Changes to a nanobody against an acyl-CoA dehydrogenase/oxidase C-terminal domain protein

The target is the acyl-CoA dehydrogenase/oxidase C-terminal domain-containing protein from Mycobacteriaceae, possibly shown here as a single domain.

Target sequence: MAAHRDAEGWVLDGTARHVLDGDRVDRLAVVTDAGVFAIAANLVSARRTAVFDPVLHVADLSFCEVRVPDSARLTVDRERAHHMALTGMAITMVGACQRILDLALEHVRSRQQFGVPIGSFQAVQHKAADMHVAVERARALAYFAALTIAADDPRRRLAAAMAKASAGECQSLVFRHGLQLHGAMGFTWENDLQFALKRAKAGELMLGGAAEHRARIAEEYRAADF

Starting nanobody, numbered sequentially along the chain: EVQLVESGGGTVQPGGSLRLSCEVSGTTLFIYAMGWDRQAPGKQRELVATINFLNLKIYADSVKGRFAISRDKDKNTVYLEMNNLKPEDTAVYYCDVGLRDRPTGKRTNSWGQGTQVTVSS

Computed backbone of the complex, before any changes:
Amino acid sequence: MAAHRDAEGWVLDGTARHVLDGDRVDRLAVVTDAGVFAIAANLVSARRTAVFDPVLHVADLSFCEVRVPDSARLTVDRERAHHMALTGMAITMVGACQRILDLALEHVRSRQQFGVPIGSFQAVQHKAADMHVAVERARALAYFAALTIAADDPRRRLAAAMAKASAGECQSLVFRHGLQLHGAMGFTWENDLQFALKRAKAGELMLGGAAEHRARIAEEYRAADF
Amino acid sequence: EVQLVESGGGTVQPGGSLRLSCEVSGTTLFIYAMGWDRQAPGKQRELVATINFLNLKIYADSVKGRFAISRDKDKNTVYLEMNNLKPEDTAVYYCDVGLRDRPTGKRTNSWGQGTQVTVSS
Repeated sequence: MAAHRDAEGWVLDGTARHVLDGDRVDRLAVVTDAGVFAIAANLVSARRTAVFDPVLHVADLSFCEVRVPDSARLTVDRERAHHMALTGMAITMVGACQRILDLALEHVRSRQQFGVPIGSFQAVQHKAADMHVAVERARALAYFAALTIAADDPRRRLAAAMAKASAGECQSLVFRHGLQLHGAMGFTWENDLQFALKRAKAGELMLGGAAEHRARIAEEYRAADF
Repeated sequence: EVQLVESGGGTVQPGGSLRLSCEVSGTTLFIYAMGWDRQAPGKQRELVATINFLNLKIYADSVKGRFAISRDKDKNTVYLEMNNLKPEDTAVYYCDVGLRDRPTGKRTNSWGQGTQVTVSS
């Protein structure tokens, strides 16, 4: 996304892909190589794209020599905004994982095989316990990240990355074990379960995956003076 | 370190009752199951009863209808109500807990030192 200045202000040109709510807002905060700009949405072409979670509105935006005054340039803490986005997505993913876990636990308590609830079998108990622990760990890291951001704590960089990575790992485990615990019925899951699965997976794919954030954690641990 | 404190054993006459308890401390790991095993002299250790975090209970056939297992999750304590005791119930009773460590994936069982239950005339 490029911005250049001329005698009358700024001109923006380029594209932005996969913009959350990009087809539904009045104004945009656009990050360019020359700063962040507030732009009226009616100056920009938006096209909604197909996504895994149908509740989300995601759009591709095209900026064709969009002119804005100097007053449109914002002073913004981009790093803090990024940490808030990572942490917010992690919290959303944990909520979806909790819903998947709740449905799985209801299923294993009620579904019977060999005359007993399947939650009585060790293999089922181990999977359910792993899901429970993963969700609790991811929740704790997400809340810690939120607290460090609110306090402007220098640990917020590491905490935000840890929250997103942990949420991604939680989503992967909860998705796999949730399907396994439902067995053949996993292909006929309720609409609520389908929404939770899609939201958790979409969150993993947005703002960088678990591997990217683990690499950032390794860099931050070596670079940061804790 | 996981610590298991068993209590409630003793000597009773046939038809009597005892209540065993086991308090678990010293761990931050998730306790997914709690229960009781027993071992009579010269015999193999056997499962008596278990309760998991889903509140599902399993009993050995020899104790069904006479024993009842329950837990207090706030205190990390498991109980075994033993009624209509028979000489065949004479054994050392061991508390057993299942712990899960998600980062390593390892399942860890811990057992208590045991409490003696003796049923005799």

Every structure and every binding outcome below is a computational prediction; none was measured in an experiment.

1. What does changing leucine 56 to serine do to the binder's predicted affinity for the target? Affinity is predicted to fall sharply, so the working design stays as it is. Leu56 sits in the binder's CDR2 and packs against Pro117 and Gly119 of the target. With Ser56, the model no longer places the binder with any confidence. A likely reason is that serine is small and polar, and so gives up most of leucine's greasy contact surface.

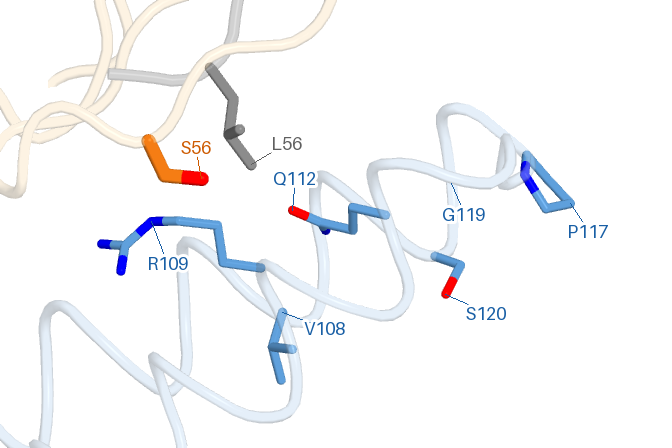
Leucine 56 to serine, with the old side chain in gray, the new one in orange and target residues including Pro117, Gly119 and Ser120 in blue. Dashes in these pictures mark polar contacts in a single prediction; a bond that most other predictions lack is treated as absent in the text.

2. Is the candidate with asparagine 52 changed to glutamine a gain, a loss or neutral for binding? It is a predicted loss, and a large one; Asn52 stays. This CDR2 side chain hydrogen-bonds to the backbone of the target's Gly119 and also rests on Gln125. For Gln52 there is no reliable modelled placement, so its contacts can't be read. Glutamine carries the same amide on a longer side chain, which suggests that length matters here as well as polarity.

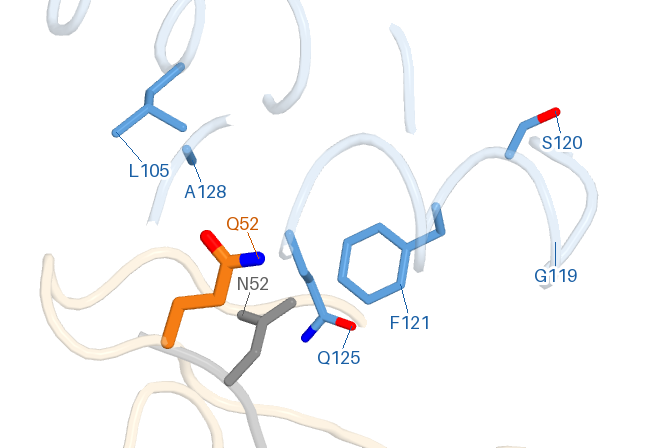
Asparagine 52 to glutamine, drawn with target residues including Gly119, Ser120 and Gln125.

3. Could changing phenylalanine 53 to tyrosine give the binder a tighter hold on the target? No, the predicted hold is much looser, and Phe53 is kept. In the working design this CDR2 ring lies against two small target residues, Ala128 and Ala129. The tyrosine candidate yields no trustworthy complex. Tyrosine keeps the aromatic ring but adds a polar hydroxyl, which is probably unwelcome beside two alanines.

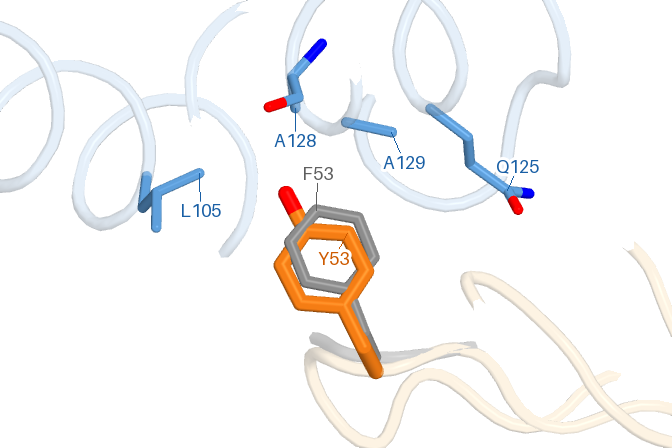
Phenylalanine 53 to tyrosine, laid onto the working design's pose, with target residues including Ala128 and Ala129.

4. Frankly, is leucine 56 to arginine bad news for binding? Yes, predicted binding suffers badly, and the change is dropped. The position is the one from the first candidate, where Leu56 packs on the target's Pro117 and Gly119. The model finds no dependable placement for Arg56. Arginine is long enough to reach, but it is charged, and neither of those two target residues offers an opposite charge to meet it.

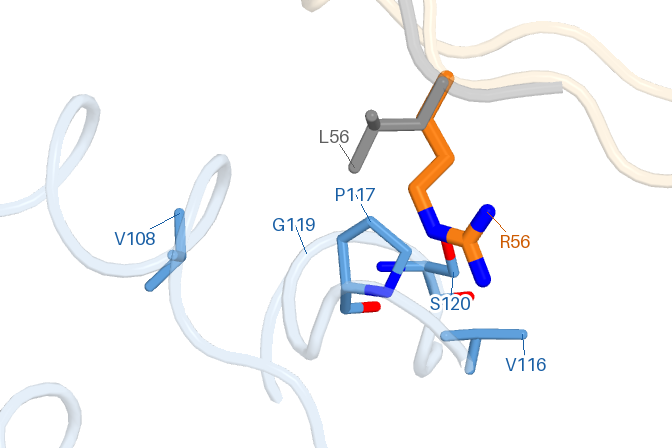
Leucine 56 to arginine, laid onto the working design's pose, with target residues including Val116, Pro117 and Gly119.

5. Suppose the working design acquires leucine 56 to isoleucine: which way does binding move? Upward, according to the prediction, and Ile56 is carried forward. The new side chain still packs on the target's Pro117 and Gly119, as Leu56 did. Elsewhere, the hydrogen bond between the binder's Arg107 and the target's His126 disappears from the model. Isoleucine is as greasy as leucine and about the same size, which fits the contacts being kept, but the contacts don't show why it should do better.

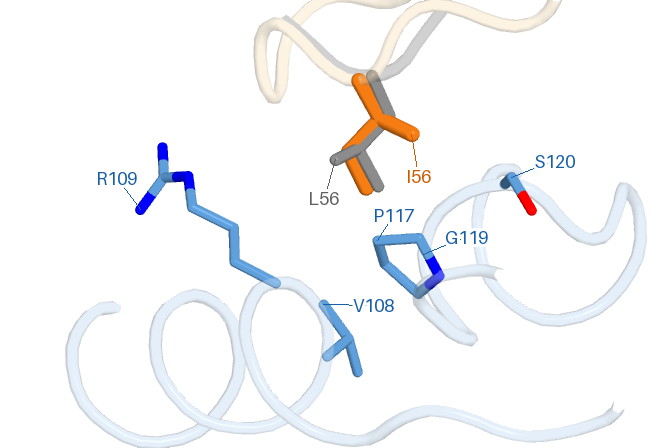
Leucine 56 to isoleucine, with target residues including Arg109, Pro117 and Gly119.

6. Could phenylalanine 30 to alanine boost the binder's avidity for the target? No, it is predicted to reduce binding heavily, and Phe30 stays. Phe30 belongs to CDR1, where it packs against Ala129, His132 and Val133 of the target. Ala30 leaves the model without a convincing complex. Alanine removes the whole ring, so the likely cost is most of the contact this side chain makes with those three residues.

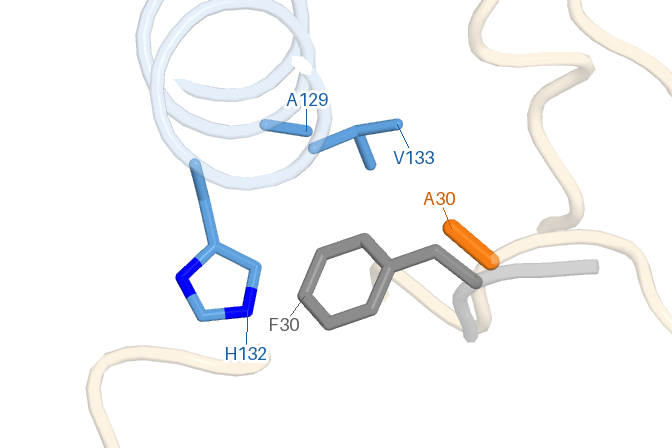
Phenylalanine 30 to alanine, laid onto the working design's pose, with target residues Ala129, His132 and Val133.

7. What happens to predicted affinity when leucine 54 to tryptophan and arginine 102 to phenylalanine are made together? It drops a long way, and neither change is kept. Leu54, in CDR2, packs on the target's Leu105, Arg109 and Gly119, while its backbone hydrogen-bonds to Arg109. Arg102, in CDR3, packs on Val133. Neither new side chain receives a confident position. Tryptophan's bulk and the loss of arginine's charge are both possible causes, but this candidate can't separate them.

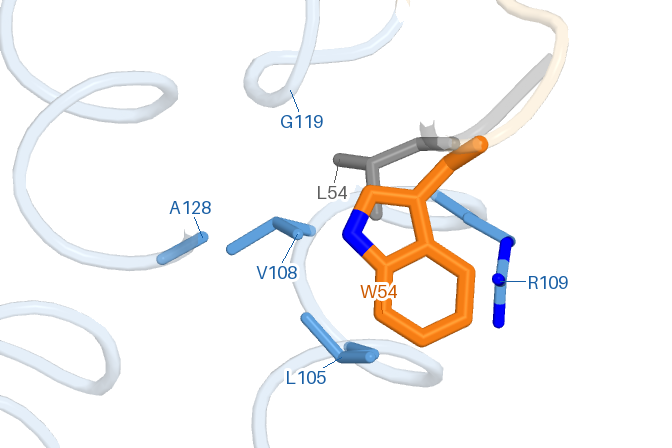
The leucine 54 to tryptophan part of the paired change, laid onto the working design's pose, with target residues including Leu105, Arg109 and Gly119.

8. Does leucine 54 to phenylalanine, made alone, count as a gain, a loss or neutral? It counts as a large predicted loss, so Leu54 remains. The starting contacts are the same: packing on the target's Leu105, Arg109 and Gly119, plus the backbone hydrogen bond to Arg109. Phe54 gives no settled complex from which to read new ones. Phenylalanine is greasy too, but larger, so crowding may be the trouble in this version of the design.

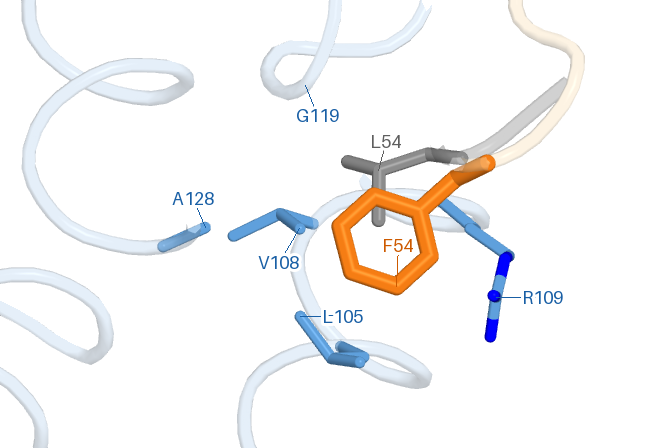
Leucine 54 to phenylalanine, laid onto the working design's pose, with target residues including Leu105, Arg109 and Gly119.

9. Could phenylalanine 53 to proline tighten the binder's hold? No, a far looser hold is predicted, and Phe53 is retained again. Its ring is the part that covers the target's Ala128 and Ala129. The model can't place the proline candidate reliably. Proline has no aromatic ring and is much smaller, so it probably can't cover the two alanines; it also stiffens the backbone, which may disturb the loop.

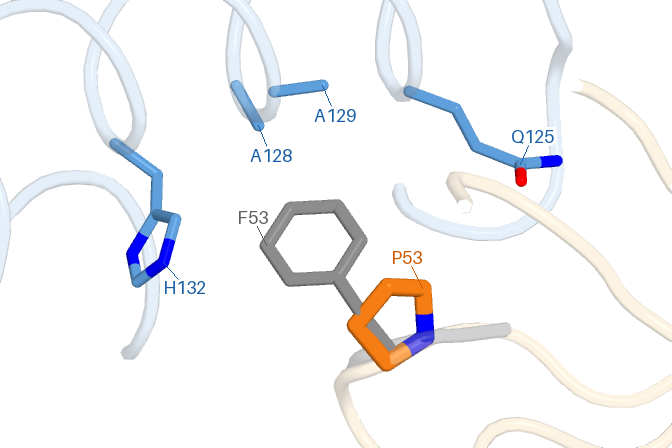
Phenylalanine 53 to proline, laid onto the working design's pose, with target residues including Ala128, Ala129 and His132.

10. Is phenylalanine 30 to isoleucine bad news, then? It is: binding is predicted to suffer greatly, and the working design is unchanged. Phe30 packs on the target's Ala129, His132 and Val133, and Ile30 has no firmly modelled position among them. Isoleucine is greasy, so greasiness alone does not seem to be enough here. What it lacks, like alanine before it, is the broad aromatic ring.

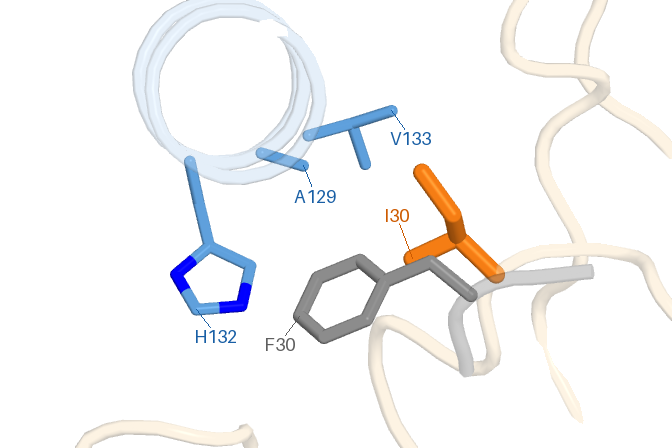
Phenylalanine 30 to isoleucine, laid onto the working design's pose, with target residues Ala129, His132 and Val133.

11. If the working design takes on arginine 100 to glutamine, where does binding head? Most likely upward, by the prediction, and Gln100 joins Ile56 in the working design. Arg100, in CDR3, forms a salt bridge with the target's Asp130; Gln100 replaces it with a hydrogen bond to the same residue. The binder's Arg107 now forms a salt bridge with Asp130, while Asn52 loses its packing on Gln125. Perhaps Asp130 needs only one positive partner, and Arg107 can fill that role.

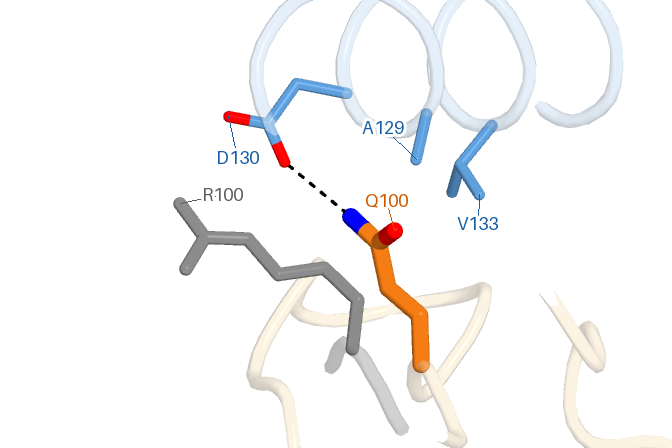
Arginine 100 to glutamine, with target residues Ala129, Asp130 and Val133.

12. Could leucine 54 to phenylalanine combined with isoleucine 58 to glutamine boost avidity? No, binding is predicted to stay about level, and the pair is not adopted. Phe54 reaches more of the target, adding Val108, Gln125 and Ala128 to Leu105, Arg109 and Gly119, but the backbone hydrogen bond to Arg109 is no longer seen. Gln58, also in CDR2, keeps its contact with Ser120 and loses Val116. Asn52 swaps a hydrogen bond to Gln125 for packing on it. Gains and losses may roughly cancel.

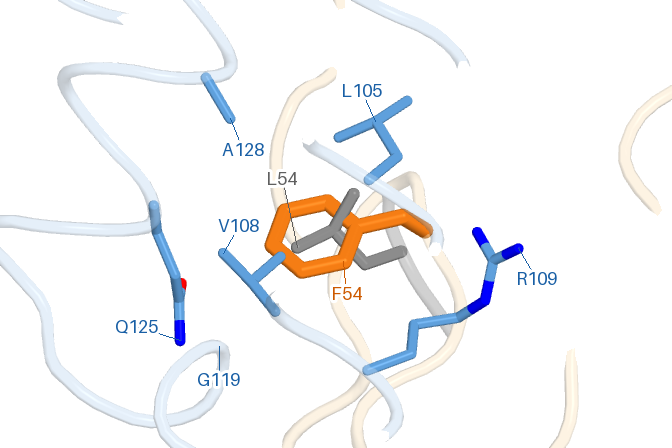
The leucine 54 to phenylalanine part of the paired change, with target residues including Leu105, Val108, Arg109 and Gln125.

13. What effect does leucine 54 to phenylalanine have by itself in this newer working design? There is no discernible effect on predicted affinity, and Leu54 stays. Phe54 makes the same wider set of target contacts as in the pair, and this time the backbone hydrogen bond to Arg109 is kept. The identical change was a large predicted loss when residue 100 was still arginine. The ring is evidently tolerated with Gln100 present, though the contacts don't explain why.

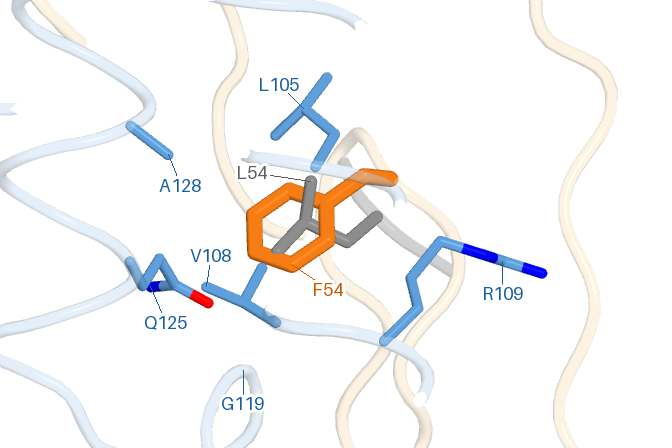
Leucine 54 to phenylalanine, with target residues including Leu105, Val108, Arg109 and Ala128.

14. Gain, loss or neutral: which label suits asparagine 52 to leucine? Loss, and a large one by prediction, so Asn52 is kept. Its side chain now hydrogen-bonds both to the backbone of the target's Gly119 and to Gln125. Leu52 has no dependable modelled placement. Leucine is close to asparagine in size but can't form hydrogen bonds through its side chain, which is the likeliest reason for the drop.

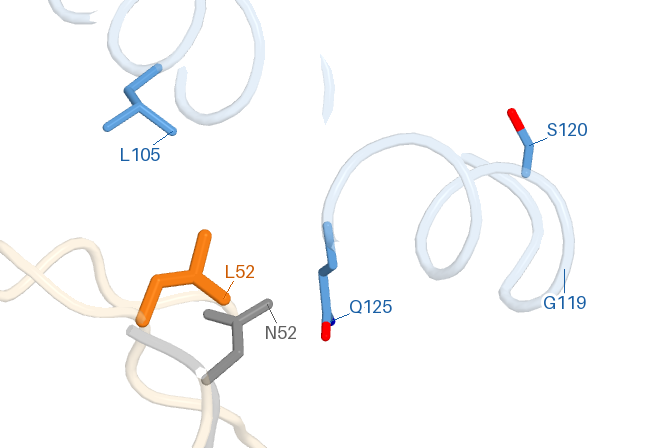
Asparagine 52 to leucine, with target residues including Gly119, Ser120 and Gln125.

15. Could alanine 33 to histidine together with leucine 54 to isoleucine give a tighter hold? Yes, a tighter hold is predicted, and both changes are carried forward. Residue 33, in CDR1, has only a marginal contact with the target's Gln125, before and after. Ile54 packs on Leu105 and Arg109, gains Val108, gives up Gly119 and keeps its backbone hydrogen bond to Arg109. Isoleucine's branched shape may suit this greasy spot, but the two changes were never separated, so neither can claim the credit.

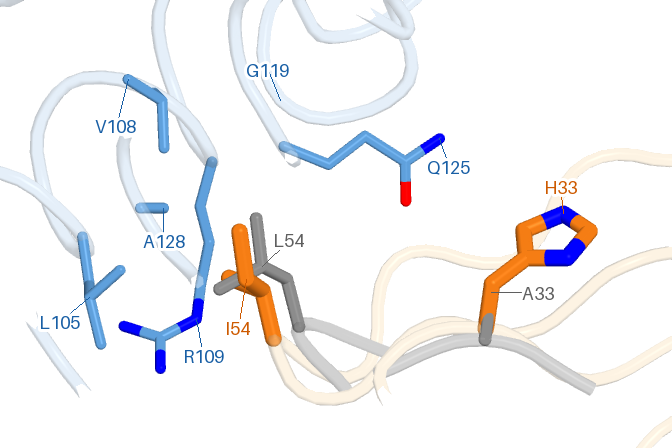
Alanine 33 to histidine with leucine 54 to isoleucine, drawn with target residues including Leu105, Val108, Arg109 and Gln125.

The last candidate is the best overall. It carries His33, Ile54, Ile56 and Gln100, and is predicted to bind far better than the starting design, with moderate confidence in its modelled interface.

Final design: EVQLVESGGGTVQPGGSLRLSCEVSGTTLFIYHMGWDRQAPGKQRELVATINFINIKIYADSVKGRFAISRDKDKNTVYLEMNNLKPEDTAVYYCDVGLQDRPTGKRTNSWGQGTQVTVSS

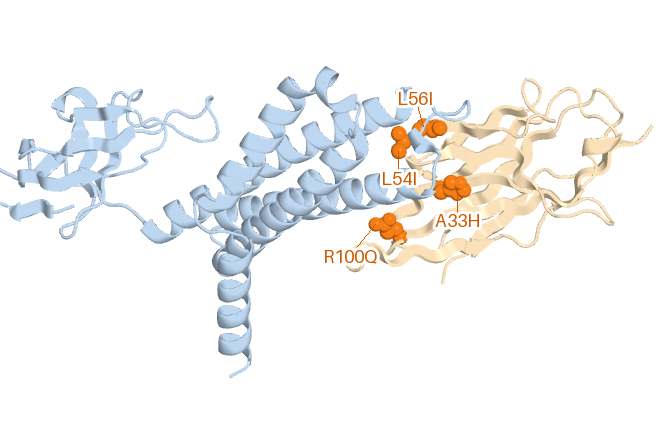
The whole final complex, with the target in pale blue, the binder in pale orange and the side chains that differ from the start as orange spheres.

What, then, does this target want from a binder? The predictions favor a greasy CDR2 with one precise polar contact. Position 56 wants a compact, greasy side chain against Pro117 and Gly119: isoleucine is favored over leucine, while serine and arginine are to be avoided. Position 52 wants asparagine, whose side chain hydrogen-bonds to the backbone of Gly119; neither a longer amide nor a greasy replacement is tolerated. Position 53 wants a plain phenylalanine over Ala128 and Ala129, without an added hydroxyl and not replaced by proline.

In CDR1, position 30 wants phenylalanine against Ala129, His132 and Val133, since both smaller greasy residues fail there. Position 54 is greasy too, but its verdict depends on context: phenylalanine is harmful with Arg100 and neutral with Gln100, and isoleucine is favored only in company with His33. Tryptophan there failed only alongside a change at Arg102, so its own effect is open.

In CDR3, Asp130 is best met by a hydrogen bond from Gln100 and a salt bridge from Arg107, rather than by an arginine at position 100. The final model also shows Tyr32 hydrogen-bonded to His126 and Arg102 in a salt bridge with Glu136. Neither residue was tested on its own, so keeping both is a cautious choice, not a demonstrated need.